Biochemist: The target is a bacterial AraC-family helix-turn-helix regulator, possibly just one domain of it: MPPYIDEITDLVRKQIAYLLHQGEPTIEQLAERLNYSRRTLQRRLTEAGTNFRKELNIVRYELAKSYLKDPRLQIVEIALLLGYAEHSPFTRAYKEWSGKTPQQAREEMNN

The starting binder is an antibody Fv: VH: EVKLVESGGDLVKPGGSLKLSCAASGFPFSYLSMSWVRQTPDKRLEWVATISGDGSRTYYPDSVKGRFTISRDNAKNTLYLQMSSLKSEDTAMYYCARLDLVSILGGFYWGQGTTVTVSS VL: DIELTQSPSSLTVTAGEKVTMSCKSSQSIPEKFFGFVDLTWYQQKPGQPPKLLIYWAEFRASGVPDRFTGSGSGRDFTLTISSVQAEDLAVYYCQNDYKGIITFGAGTKLELK

Where does it sit?

Structural biologist: Across several helices and the loop from Asp70 to Gln74. VL aromatics lie against Lys14, Tyr18, His21 and Leu63, while VH reaches the loop, Glu77, Leu80 and Leu81. Binder residues are marked VH or VL and numbered sequentially along each chain; unmarked residues are the target's. All structures and outcomes here are model predictions, plausible but untested by experiment.

Biochemist: What does VH Asp100Tyr do?

Structural biologist: The aspartate sits near the like-charged Glu77. With the swap, the modelled interface improves, giving a new baseline. The tyrosine hydrogen-bonds to Asp70 and Arg72 and packs against Arg72 and Leu73, so it probably both relieves repulsion and adds grip on the loop.

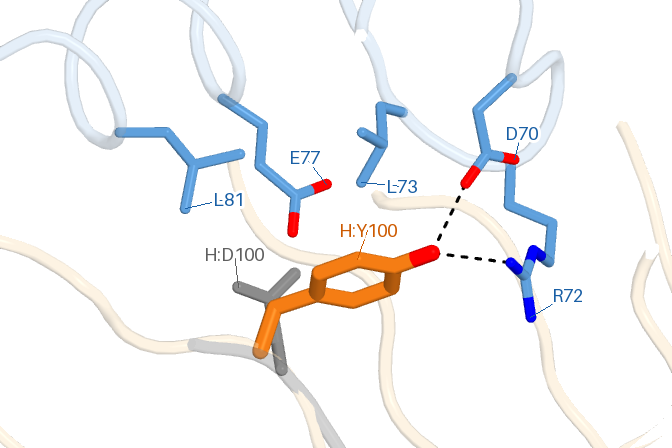
VH Asp100Tyr near Asp70, Arg72, Leu73 and Glu77, with the old side chain gray, the new one orange and target residues blue. Here and below, any dashes link polar atoms that lie close in one sampled model; the discussion ignores those that don't recur across predictions.

Biochemist: And VL Ile102Leu?

Structural biologist: The isoleucine only grazes Arg72. The swap is predicted to be neutral and is not kept. Leucine is equally peripheral, and extra packing by VH Val102 and VH Ser103 brings no clear benefit.

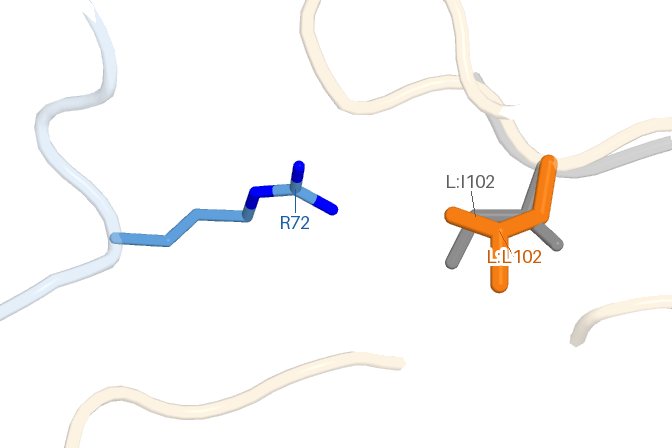
VL Ile102Leu beside Arg72.

Biochemist: What about VH Ser33Arg + VH Ser103Leu + VL Lys32Gln?

Structural biologist: VH Ser33 hydrogen-bonds to Glu77, VH Ser103 bonds to the Leu20 backbone and rests on His21, and VL Lys32 brushes Ser66. This variant is expected to be a much weaker binder. It has no reliable pose, so I cannot describe new contacts or single out a cause.

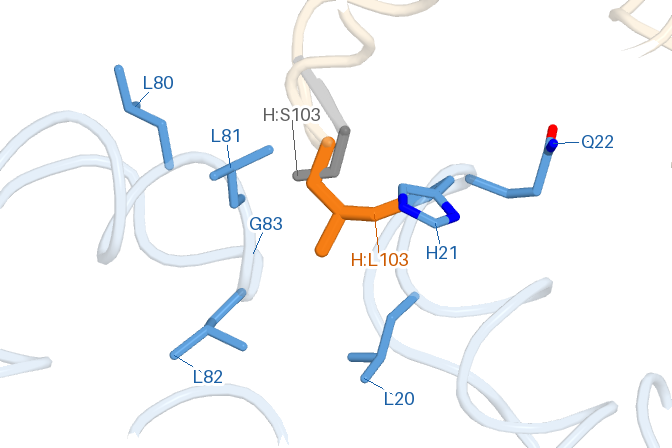
VH Ser103Leu near Leu20, His21, Gln22, Leu80 and Leu81.

Biochemist: How does VL Lys32Arg + VL Asp97Ala fare?

Structural biologist: The lysine has that slight contact with Ser66, and the aspartate forms a salt bridge with Arg72. The modelled interface deteriorates sharply, leaving the pose uncertain. I suspect the removed salt bridge, though neither swap is isolated.

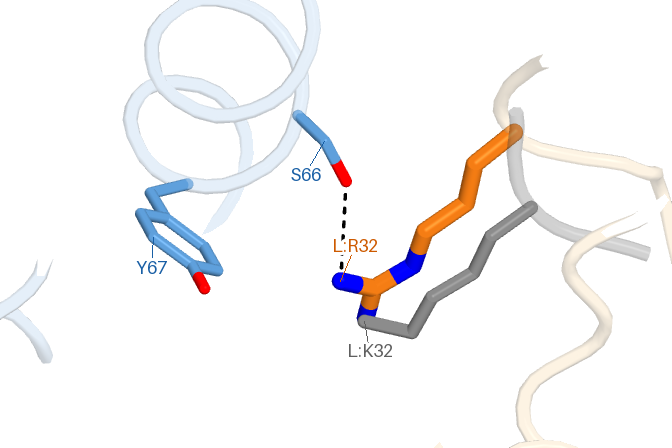
VL Lys32Arg near Ser66 and Tyr67.

Biochemist: And VH Arg57Ser + VL Phe59Trp?

Structural biologist: The arginine packs against Pro71, the phenylalanine against Tyr18. The predicted effect is neutral, so the baseline stands. Serine hardly reaches Pro71, while tryptophan still covers Tyr18. Both positions seem tolerant, unless their effects cancel.

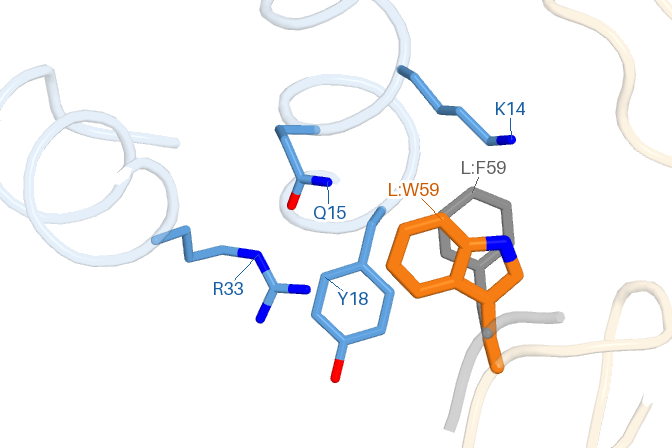
VL Phe59Trp near Lys14, Gln15, Tyr18 and Arg33.

Biochemist: What happens with VH Leu32Lys?

Structural biologist: The leucine rests against Glu77. Replacing it is predicted to be strongly deleterious. Despite its opposite charge, lysine scarcely contacts Glu77, and hydrogen bonds from VH Ser33 to Glu77 and VH Tyr100 to Asp70 disappear. The leucine's packing may hold those neighbours in position.

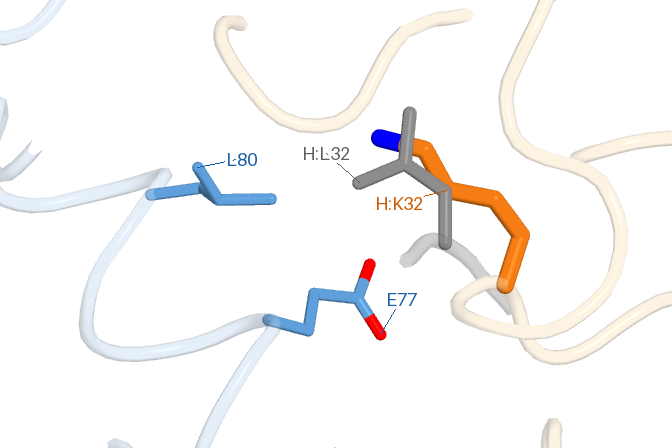
VH Leu32Lys near Glu77 and Leu80.

Biochemist: What of VH Ser33Asn + VH Thr50Trp?

Structural biologist: The serine bonds to Glu77, and the threonine lies against Arg72. A much weaker binder is expected, and no dependable pose emerges. Both replacements are larger, so crowding is plausible, from either or both.

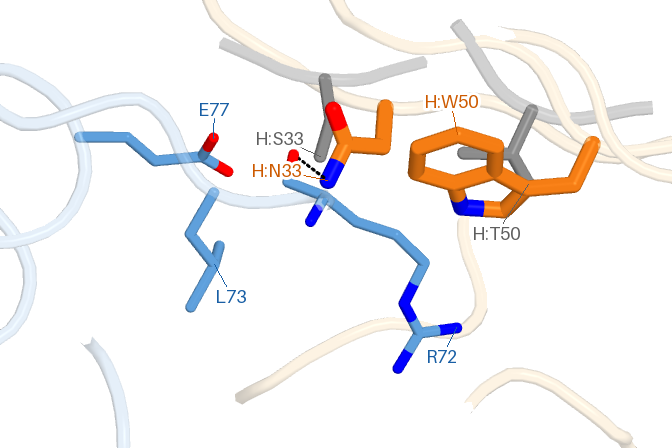
VH Ser33Asn + VH Thr50Trp near Arg72, Leu73 and Glu77.

Biochemist: And VH Ser33Arg alone?

Structural biologist: It replaces that same partner of Glu77. The modelled interface deteriorates, though less than in the earlier combination. Arginine ends up near the like-charged Arg72. VH Arg98 loses its salt bridge with Glu77, and VH Tyr100 trades its bonds to Asp70 and Arg72 for one to Glu77. This spot seems to suit a small polar residue.

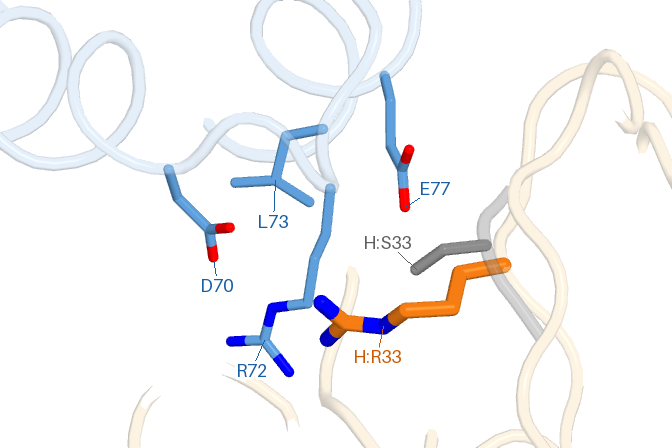
VH Ser33Arg near Asp70, Arg72, Leu73 and Glu77.

Biochemist: What does the round with VH Ile104Thr + VL Gly100Leu give?

Structural biologist: In the baseline, the isoleucine packs on Leu80 and the glycine just skims Arg72. The pair is predicted to be beneficial, and both are carried forward. Threonine makes no lasting contact, but VH Val102 takes over at Leu80, and the new leucine covers Pro71 and Arg72. That added nonpolar packing is a likely contributor, although the swaps cannot be separated.

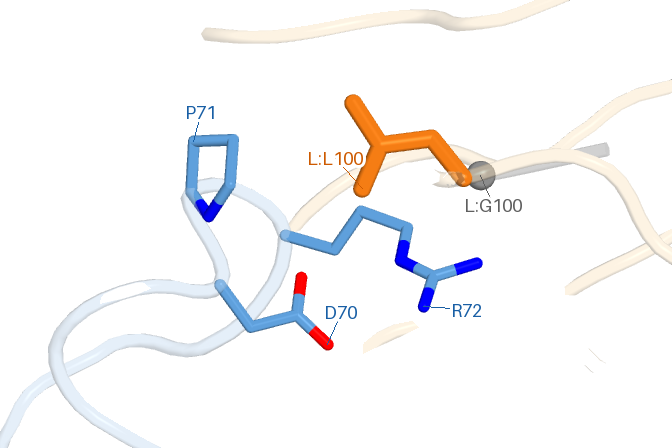
VL Gly100Leu near Asp70, Pro71 and Arg72.

Biochemist: How about VH Gly53Ile + VH Tyr100Ser + VL Tyr55His?

Structural biologist: The glycine brushes Gln74. VH Tyr100 bonds to Asp70 and Arg72 and packs on Leu73; VL Tyr55 lies against Tyr18 and His21, bonding to the latter. Together the swaps are predicted to be highly deleterious, with no trustworthy pose. Losing well-connected tyrosines could explain it, but so could bulk at VH 53.

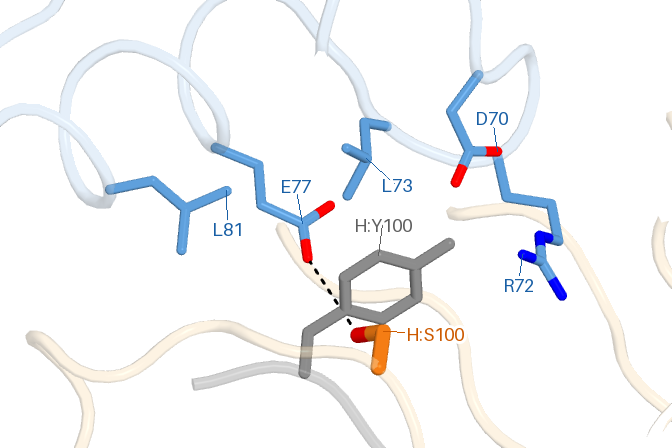
VH Tyr100Ser near Asp70, Arg72, Leu73 and Glu77.

Biochemist: And VH Gly53Leu + VL Glu31Trp + VL Ile102Gln?

Structural biologist: The glycine and isoleucine lightly touch Gln74 and Arg72, respectively; the glutamate has no stable contact. Here the modelled interface deteriorates greatly. The VL replacements remain marginal. Leucine packs on Gln74 and Val76, but VH Tyr31 and VH Asp54 lose their backbone hydrogen bonds to Gln74. Its bulk may displace them, though it is not isolated.

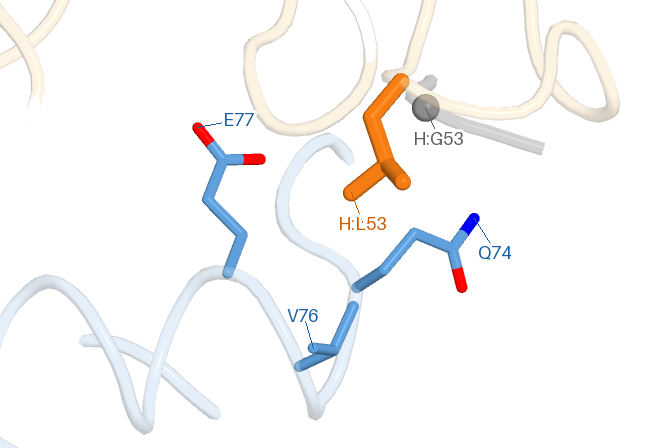
VH Gly53Leu near Gln74, Val76 and Glu77.

Biochemist: What does VL Phe33Met change?

Structural biologist: The ring lies on Val59, Glu62 and Leu63. Predicted binding is about the same, and the baseline stays. Methionine covers Glu62, Leu63 and Ser66, while VH Tyr100 loses its Asp70 bond. A flexible hydrophobic side chain apparently serves here too.

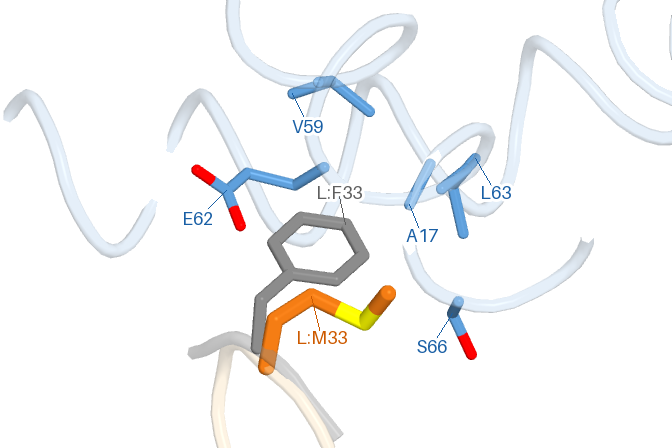
VL Phe33Met near Val59, Glu62, Leu63 and Ser66.

Biochemist: What about VH Ser52Leu + VH Gly53Glu + VH Tyr59Ile?

Structural biologist: The serine and glycine graze Arg72 and Gln74, respectively, and the tyrosine packs on Arg72. This design is expected to be a far weaker binder. Leucine meets Pro71 and Arg72, glutamate meets Gln74, and isoleucine loses touch. VH Tyr31 no longer bonds to Gln74, nor VH Ser33 to Glu77. Added bulk may again disturb this region.

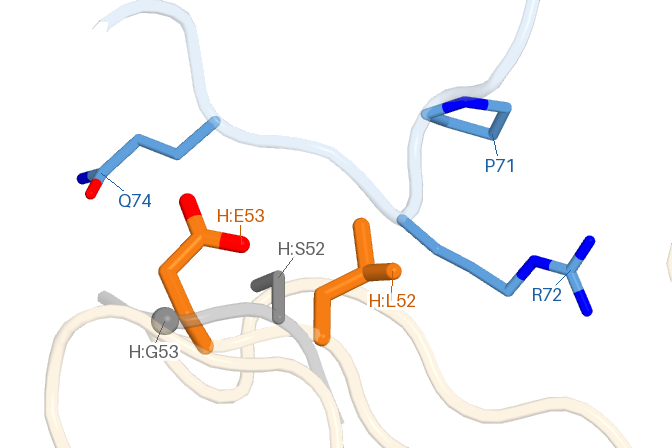
VH Ser52Leu + VH Gly53Glu near Pro71, Arg72 and Gln74.

Biochemist: And VH Tyr59Phe + VL Phe59Gln?

Structural biologist: The old rings rest on Arg72 and Tyr18, respectively. The pair is predicted to be neutral and is not adopted. The new phenylalanine covers Pro71 and Arg72, and glutamine still packs on Tyr18, though VH Asp54 loses its Gln74 bond. Neither the VH hydroxyl nor the VL ring appears essential.

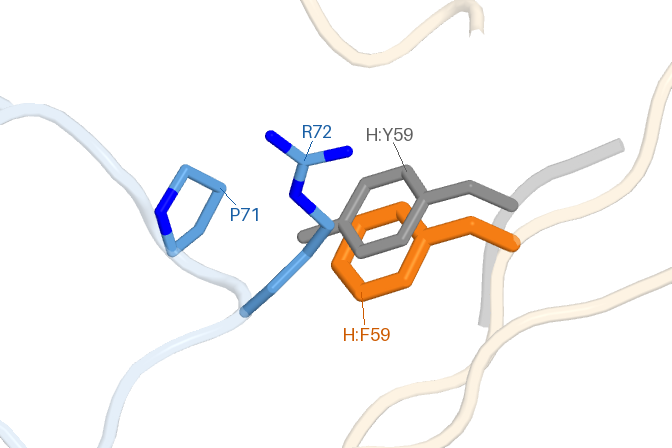
VH Tyr59Phe beside Pro71 and Arg72.

Biochemist: How does VH Tyr59Phe + VH Leu101Pro + VH Ser103Glu fare?

Structural biologist: The tyrosine packs on Arg72. The leucine and serine lie against His21, with the serine now bonding to the Leu80 backbone. The modelled interface improves, and all three swaps enter the baseline. Phenylalanine again covers Pro71 and Arg72, while glutamate only skims His21 and Gln22. Proline and VH Val102 pack on His21 and Leu81, and VH Leu105 gains Leu80, although VH Tyr31 loses its Gln74 bond. Proline may stiffen CDR-H3 in a better-fitting shape, but no swap is isolated.

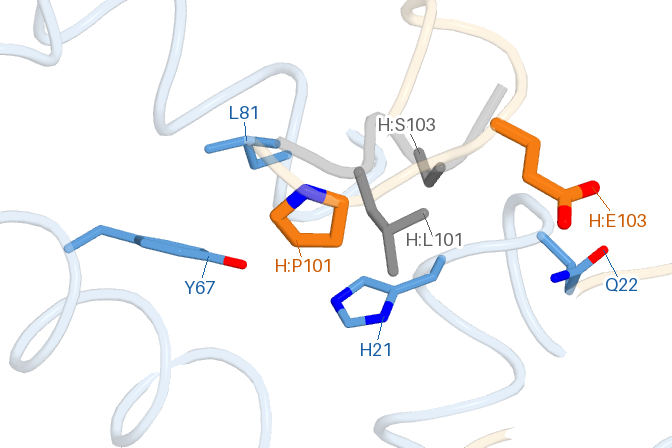
VH Ser103Glu + VH Leu101Pro near His21, Gln22, Tyr67 and Leu81, with the old binder laid onto the new pose.

Biochemist: Which design is best overall?

Structural biologist: That one, combining VH Tyr59Phe + VH Asp100Tyr + VH Leu101Pro + VH Ser103Glu + VH Ile104Thr + VL Gly100Leu. It is expected to be a much stronger binder than the start, and its interface is confidently modelled: VH: EVKLVESGGDLVKPGGSLKLSCAASGFPFSYLSMSWVRQTPDKRLEWVATISGDGSRTFYPDSVKGRFTISRDNAKNTLYLQMSSLKSEDTAMYYCARLYPVETLGGFYWGQGTTVTVSS VL: DIELTQSPSSLTVTAGEKVTMSCKSSQSIPEKFFGFVDLTWYQQKPGQPPKLLIYWAEFRASGVPDRFTGSGSGRDFTLTISSVQAEDLAVYYCQNDYKLIITFGAGTKLELK

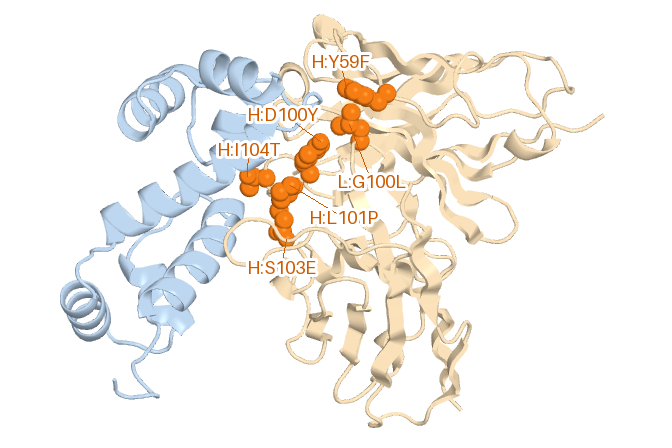
The whole final complex, target pale blue and binder pale orange, with side chains that differ from the start as orange spheres.

Biochemist: So what does this target want?

Structural biologist: The predictions favor enclosing the Asp70–Gln74 loop, with tyrosine at VH 100, an acid at VL 97 for Arg72, and hydrophobic packing from VH 59 and VL 100. At Glu77 they favor VH Leu32, the small polar VH Ser33 and the salt bridge from VH Arg98. Nonpolar CDR-H3 residues cover His21, Leu80 and Leu81, while VL aromatics, including VL Tyr55, line the helices. VL 33, VL 59 and VL 102 allow some variation.

They disfavor aspartate at VH 100, lysine at VH 32 and arginine at VH 33. Enlarging VH Gly53 also looks risky, though that evidence comes only from combined swaps.